Client: Which surface of the target does this binder cover?

Consultant: A mostly helical patch on the AP-4 complex accessory subunit Tepsin, where exposed leucines are bordered by polar and charged side chains. All structures and binding changes here are computed, not measured, and reflect how a predictive model rates each variant's interface.

Client: The target sequence is: GPLGSMAAAPPLRDRLSFLHRLPILLKGTSDDDVPCPGYLFEEIAKISHESPGSSQCLLEYLLSRLHSSSGHGKLKVLKILLYLCSHGSSFFLLILKRNSAFIQEAAAFAGPPDPLHGNSLYQKVRAAAQDLGSTLFSDTVLPLAPSQPLGTPPATGM

The starting minibinder, 63 residues long, is: QAFDATSDDKRRLKETTIRFILNMFEEGREEEENEGGDDEDEEEEALEEIIEIFERLLEVLSQ

The two are predicted to dock like this:
């Protein structure tokens, strides 16, 4: 498995139970540009509360998806992990903190420039990783990426 | 229905998901040691559940 240095593998019964939840995860981590619906975030958080073994399976799945997906999938996984920081089980948070090296890797995510926008998707992935790191460790907020140009939407008001 | 990049990405997702599942079962099989007389029945129930899960996953993955 991707985290062979972790504690013992989850019990068989937890692994089987987790497999019944995979359709939810497949929908939430599809490698496309369609945002993950909010109800899937809630369902995924419920998985983390089922047992410590379910939390281990969930983290292993999400990290496997993170490494195997393009930028769209990576962004979805990072947003799910960010949601789990506030809505997942305390055990899930514990193992996430202990297996957090991927955050720095994602914060350096890059690839060939998109002819149209250069690095827009890569920048979103890097920003999500920075948000995850700040939230997970409750540290001083790191300097944000350069602010977007002021030509963006007027929703800045109240 | 012709070629597009999202179709290829969906196939890759399915393949990596199936490989993840197989790894979970392979790992559990290696750890499993038969103890007591009830282990045989528990193994058969697990195999039936795995088959059922695969059938449901194939339906999801084909959509």
């Amino acid at each position: 498995g991707p985290l062979g240095s972790m504690a013992a593998a989850p019990p068989l019964r937890d692994r089987l139970s987790f497999l019944h939840r995979l359709p939810i995860l497949l929908k939430g981590t599809s490698d496309d540009d369609v945002p993950c619906p909010g109800y899937l975030f809630e369902e995924i958080a419920k998985i983390s509360h089922e047992s410590p073994g379910s939390s281990q399976c969930l983290l292993e799945y999400l990290l496997s998806r993170l490494h195997s997906s393009s930028g769209h999938g990576k962004l979805k996984v990072l947003k799910i992990l960010l949601y789990l920081c506030s809505h997942g089980s305390s055990f899930f948070l514990l193992i996430l903190k202990r297996n957090s090296a991927f955050i720095q890797e994602a914060a350096a995510f890059a690839g060939p420039p998109d002819p149209l926008h250069g690095n827009s998707l890569y920048q979103k992935v890097r920003a999500a990783a920075q948000d995850l790191g700040s939230t997970l460790f409750s540290d001083t907020v790191l300097p944000l990426a350069p602010s977007q140009p002021l030509g963006t939407p007027p929703a800045t008001g109240m | 229905q012709a070629f597009d990049a999202t179709s290829d990405d969906k196939r890759r997702l399915k393949e990596t998901t199936i490989r993840f599942i197989l790894n979970m079962f392979e790992e559990g099989r290696e750890e499993e040691e038969n103890e007591g007389g009830d282990d045989e029945d528990e193994e058969e129930e697990a195999l039936e559940e795995i088959i059922e899960i695969f059938e449901r996953l194939l339906e999801v993955l084909s959509q």

How do they meet?

Consultant: On binder helix 1, Phe20 lies against target Glu60, Tyr61 and Ser64, while Thr17, Ile21, Met24 and Phe25 together cover target Leu16, Leu19, Leu22 and Leu26. Helix 2 follows the same leucine strip and also reaches target His20 and Pro23.

Client: What does p.Phe3Arg do to the binder?

Consultant: It ranks about level with the start, which remains the current lead. Position 3 is at the beginning of helix 1, and neither the aromatic ring nor the positively charged arginine keeps a consistent contact with Tepsin.

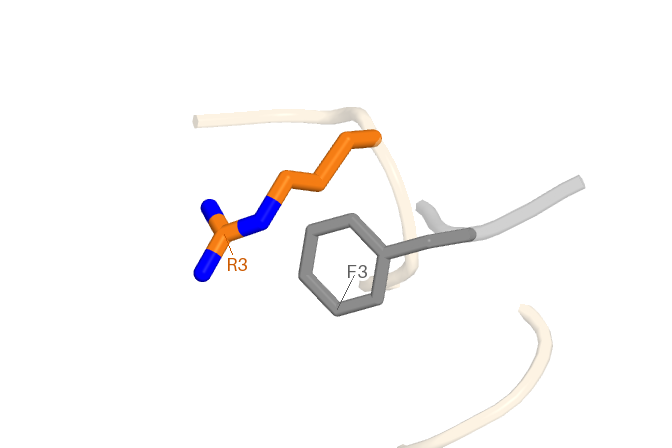
Binder mutation p.Phe3Arg, with the old binder overlaid on the new pose, the old side chain gray and the new one orange; target residues, blue in close-ups, are too distant to appear. The close-ups each come from a single predicted structure, whose polar contacts are dashed; the text counts only contacts that most of the models share.

Client: What about p.Phe20Arg?

Consultant: It is predicted to impair binding. The helix 1 ring rests on target Glu60, Tyr61 and Ser64, whereas the arginine variant cannot be placed reliably. Arginine could in principle pair with Glu60, but that apparently does not replace a flat aromatic surface.

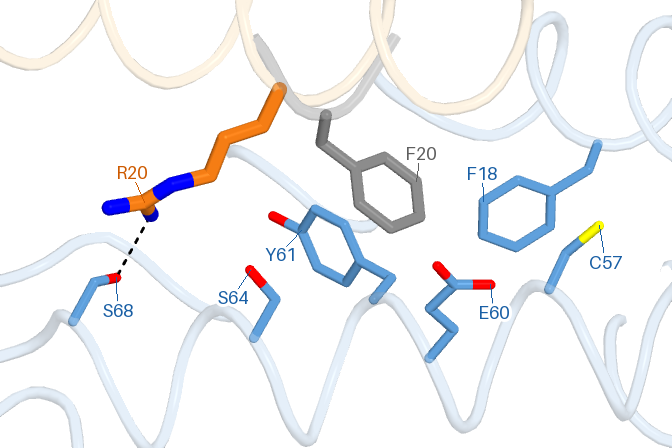
Binder mutation p.Phe20Arg with target Phe18, Cys57, Glu60, Tyr61, Ser64 and Ser68.

Client: How does p.Leu13Gln fare?

Consultant: It ranks higher and becomes the current lead. On helix 1, leucine touches target Ser30 and Arg65; glutamine meets target Asp31 instead. An amide plausibly suits this polar rim better than a hydrocarbon does. Binder Glu43 also gains a contact with target Leu12, which may contribute.

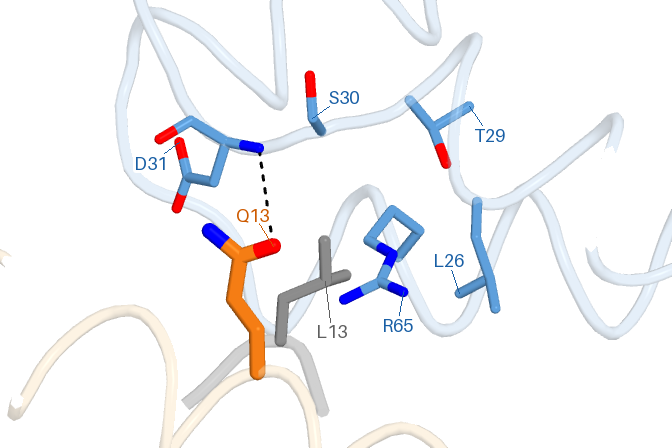
Binder mutation p.Leu13Gln with target Leu26, Thr29, Ser30, Asp31 and Arg65.

Client: With Gln13 carried forward, what comes of p.Ile50Thr?

Consultant: A much poorer predicted binder. Ile50 on helix 2 only grazes target Leu16, yet with threonine the bound arrangement becomes uncertain. So light a contact does not explain the loss. Perhaps isoleucine supports the binder's own helix packing.

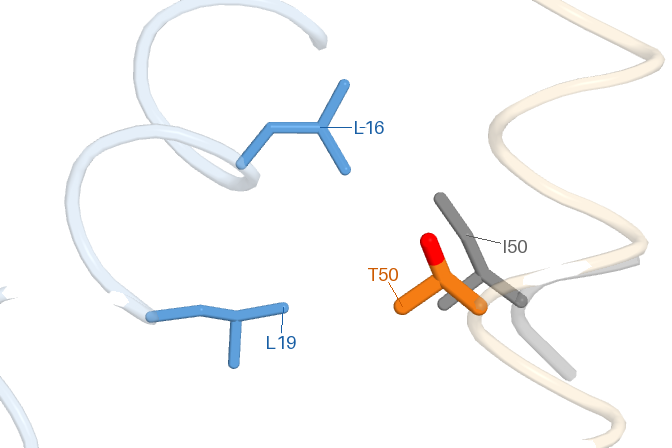
Binder mutation p.Ile50Thr beside target Leu16 and Leu19.

Client: And p.Ile21Asn?

Consultant: It ranks far lower. Ile21 on helix 1 sits against target Leu19 and Leu22, and no dependable complex emerges with asparagine. Its polar amide is probably a poor match for those leucines, and asparagine also tends to weaken helices.

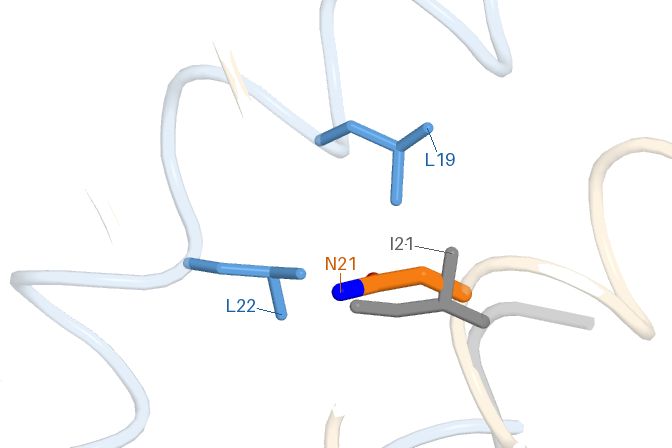
Binder mutation p.Ile21Asn beside target Leu19 and Leu22.

Client: What happens with p.Phe20Thr?

Consultant: It is predicted to impair binding severely. In the current lead, the ring spans target Phe18, Glu60, Tyr61 and Ser64. With threonine the binder has no well-defined placement, probably because such a short side chain cannot fill that space.

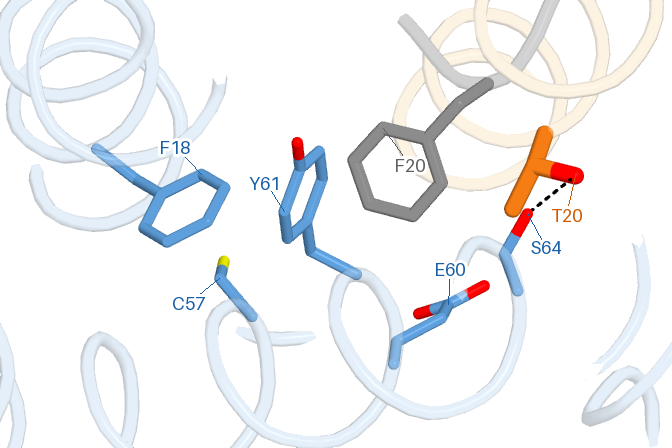
Binder mutation p.Phe20Thr with target Phe18, Cys57, Glu60, Tyr61 and Ser64.

Client: Where does p.Glu27Asp rank?

Consultant: Lower than the current lead. Glu27 on helix 1 lies near target Glu60, another negative charge. The shorter aspartate has no lasting target contact, while binder Ile50 gains contact with target Leu16. Easing a repulsion should help, so these contacts leave the decline unexplained; aspartate's weaker preference for helices is one possibility.

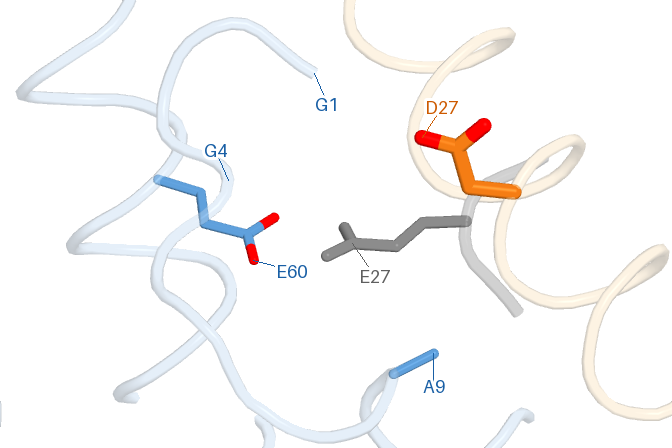
Binder mutation p.Glu27Asp with target Gly1, Gly4, Ala9 and Glu60.

Client: What is the result of p.Ile21Val?

Consultant: It is a poorer predicted binder. Valine, one carbon smaller, still reaches target Leu19 but loses Leu22. The binder shifts, and its Glu43 leaves target Leu12. It seems to give up packing without gaining anything in return.

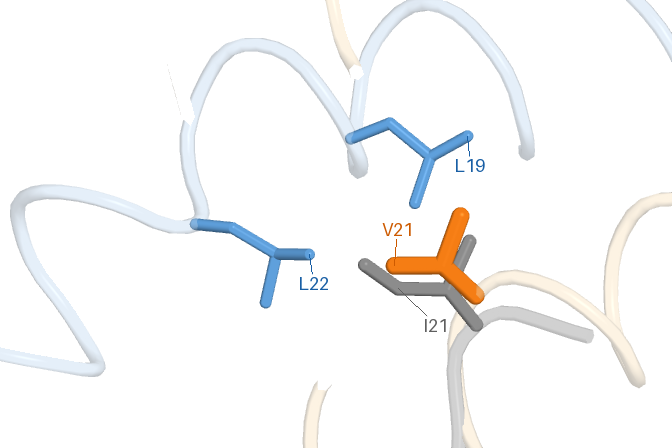
Binder mutation p.Ile21Val beside target Leu19 and Leu22.

Client: And of p.Ile21Thr?

Consultant: It ranks far higher and becomes the current lead. Threonine also keeps target Leu19, loses Leu22 and shifts the binder. This time, however, binder Glu27 forms a salt bridge with target Arg15, binder Met24 settles on target Leu19, and binder Glu32 reaches target Leu12. In exchange, binder Phe25 loses target Arg15 and Leu19, and binder Glu43 loses target Leu12.

Valine has nearly the same shape and asparagine is also polar, so neither size nor polarity alone accounts for the gain. A small branched side chain bearing a hydroxyl may favor this particular seating, with the benefit arising elsewhere in the interface.

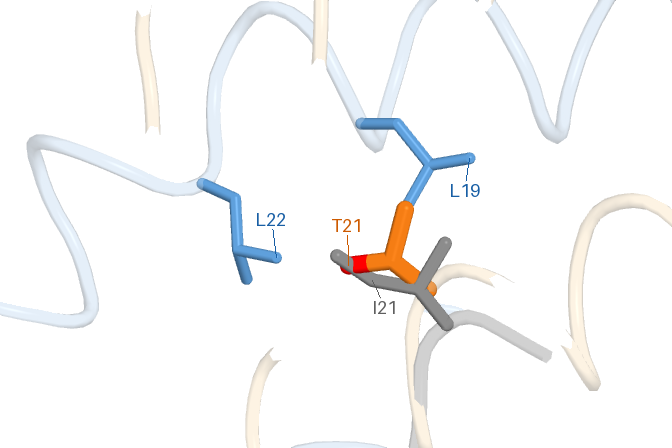
Binder mutation p.Ile21Thr beside target Leu19 and Leu22.

Client: With Gln13 and Thr21 in place, what does p.Leu57Phe do?

Consultant: It is predicted to impair binding greatly. Leu57 on helix 2 fits against target Leu22 and Pro23, and the phenylalanine variant finds no reliable fit. Both residues are hydrophobic, so the larger, rigid ring is the likely problem.

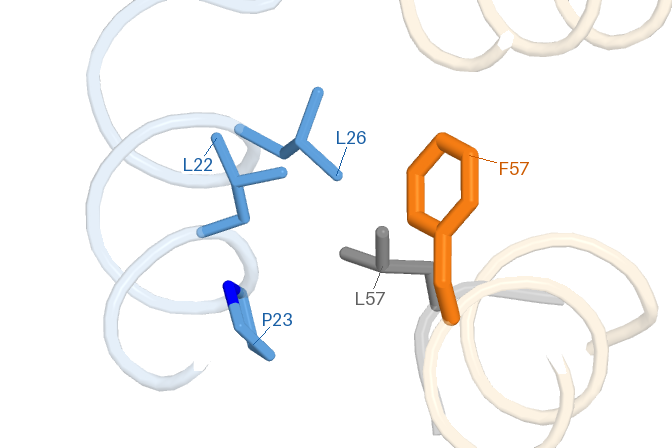
Binder mutation p.Leu57Phe with target Leu22, Pro23 and Leu26.

Client: How about p.Asp9Glu?

Consultant: Predicted binding is essentially unchanged, so Asp9 stays. This helix 1 aspartate sits near the similarly charged target Asp31, and glutamate just brushes the same residue. Lengthening the side chain leaves the charge mismatch in place.

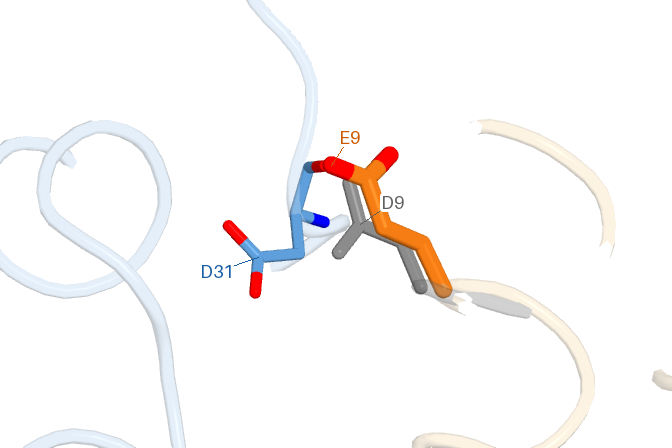
Binder mutation p.Asp9Glu beside target Asp31.

Client: What does p.Phe3Arg do on the current lead?

Consultant: It again ranks about the same and is not kept. Even with the binder reseated, neither side chain at position 3 engages the target steadily.

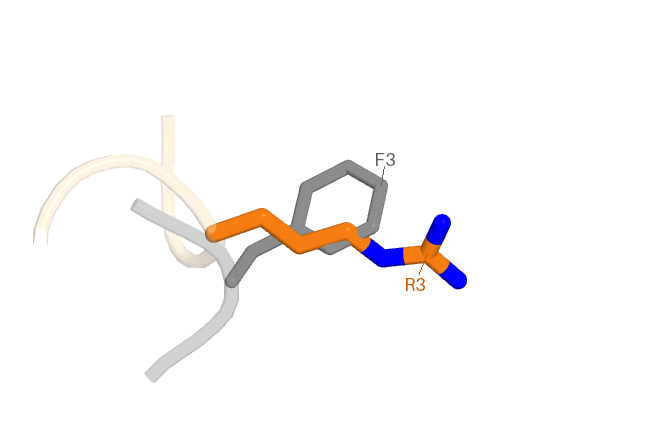
Binder mutation p.Phe3Arg, with no target residue near enough to draw.

Client: And p.Gln63Asp?

Consultant: It is neither a better nor a poorer predicted binder, and the current lead stands. Position 63 is the binder's terminal loop residue. Neither glutamine nor aspartate holds a target contact there, so the added charge has no evident partner.

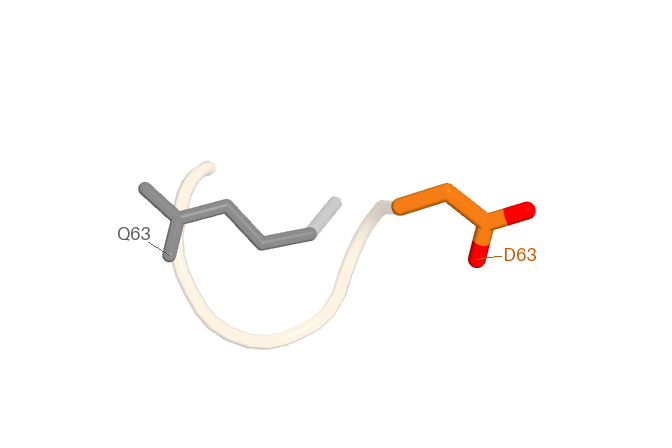
Binder mutation p.Gln63Asp, with no target residue near enough to draw.

Client: How does the step to p.Thr21Tyr turn out?

Consultant: It ranks far lower. Threonine rests on target Leu19, while tyrosine leaves the binder's position unresolved. A bulky ring probably cannot fit where helix 1 approaches the leucine strip.

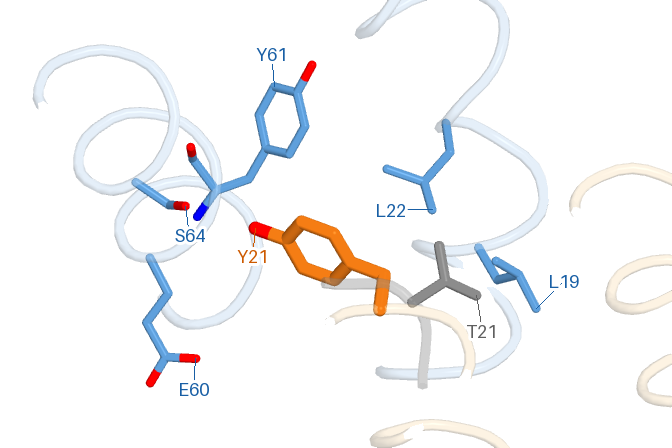
Binder mutation p.Thr21Tyr with target Leu19, Leu22, Glu60, Tyr61 and Ser64.

Client: What about p.Arg29Gln?

Consultant: That gives a much poorer predicted binder. Arg29 on helix 1 only skims target Leu12, and glutamine has no stable target contact. Elsewhere, binder Glu27 loses its salt bridge to target Arg15, and binder Ile53 loses target Leu16. Arginine may therefore act indirectly, steadying this very acidic binder in a shape that allows those contacts.

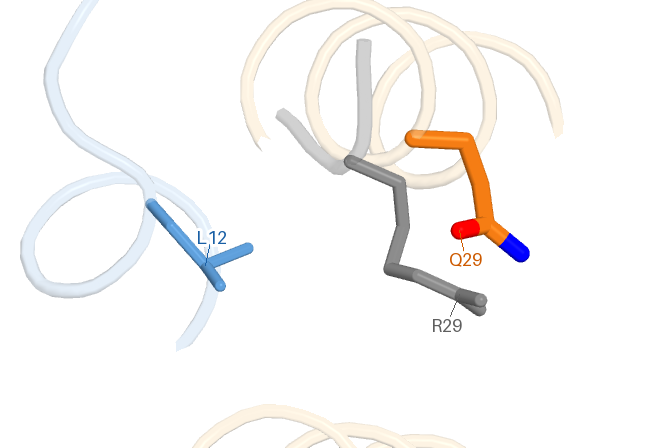
Binder mutation p.Arg29Gln beside target Leu12.

Client: What follows from p.Ile53Phe?

Consultant: It is predicted to impair binding sharply. Ile53 on helix 2 nestles among target Leu16, Leu19 and His20, and the variant has no trustworthy bound arrangement. As at binder position 57, an aromatic ring seems too large for a site that suits an aliphatic side chain.

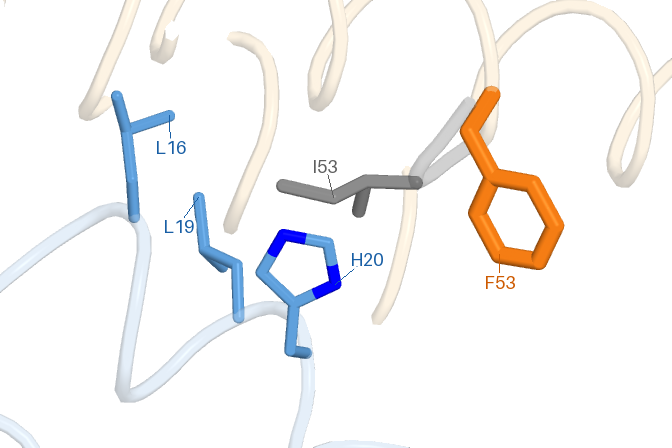
Binder mutation p.Ile53Phe, overlaid on the earlier design's pose, with target Leu16, Leu19 and His20.

Client: How does p.Phe20Trp compare?

Consultant: It ranks about level, so Phe20 is retained. Tryptophan keeps target Phe18, Glu60 and Tyr61 but not Ser64. Binder Leu57 also loses target Pro23, and binder Leu61 loses target Leu26. Taken with the arginine and threonine results, this suggests that the site favors an aromatic ring but gains nothing from a larger one.

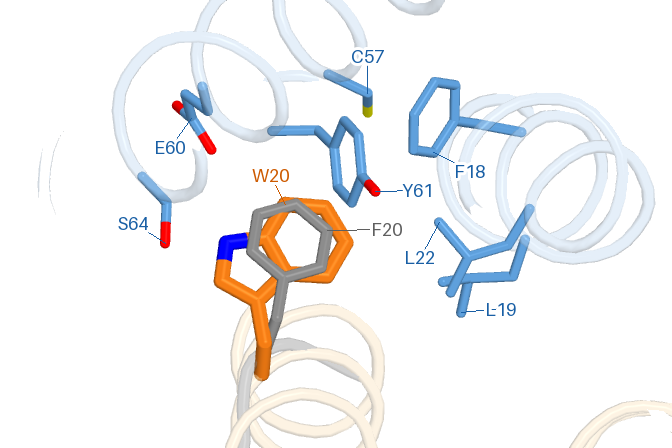
Binder mutation p.Phe20Trp with target Phe18, Leu19, Leu22, Cys57, Glu60, Tyr61 and Ser64.

Client: And p.Thr16Ile?

Consultant: It ranks far lower. Thr16 on helix 1 lightly touches target Arg65 and Ser68; isoleucine leans on target Tyr61, and the binder moves. Binder Asp9 gains a hydrogen bond to the backbone of target Asp31 and a salt bridge to target Arg65, and binder Ile50 meets target Leu16. However, binder Thr17, Phe20 and Thr21 lose target Leu26, Ser64 and Leu19, respectively. The new contacts apparently cannot repay that loss of central packing.

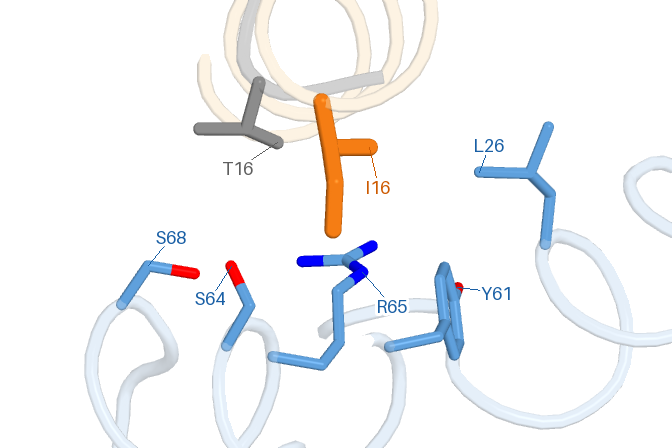
Binder mutation p.Thr16Ile with target Leu26, Tyr61, Ser64, Arg65 and Ser68.

Client: Which design ranks highest overall?

Consultant: The one carrying p.Leu13Gln+p.Ile21Thr, a far better predicted binder than the start, with a confidently modelled interface. Its sequence is: QAFDATSDDKRRQKETTIRFTLNMFEEGREEEENEGGDDEDEEEEALEEIIEIFERLLEVLSQ

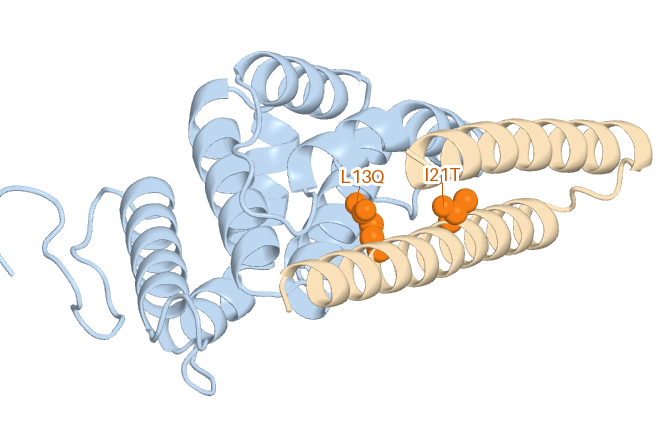
The whole final complex, with Tepsin pale blue, the binder pale orange and the side chains changed by p.Leu13Gln+p.Ile21Thr as orange spheres.

Client: So what does this target want from a binder?

Consultant: On helix 1, the predictions favor an aromatic residue at 20 against target Phe18, Glu60 and Tyr61, and glutamine over leucine at 13 by the polar rim. At 21, over target Leu19, they favor threonine above isoleucine, valine, asparagine or tyrosine. They also favor keeping Thr16, Arg29 and Glu27, the last paired with target Arg15.

On helix 2, they favor aliphatic side chains: Ile53 against target Leu16, Leu19 and His20, Leu57 against target Leu22 and Pro23, and Ile50, perhaps as internal support. Binder Thr17, Met24, Phe25, Val60 and Leu61 extend the coverage, with hydrogen bonds from binder Met24 to target Arg15, involving backbone, and from binder Glu49 to target His20. No step tests those residues.

The predictions weigh against aromatic bulk at binder positions 21, 53 and 57, losing the ring at 20, and trading central packing for contacts at the edge. The mutations tried at 3, 9 and 63 make little predicted difference.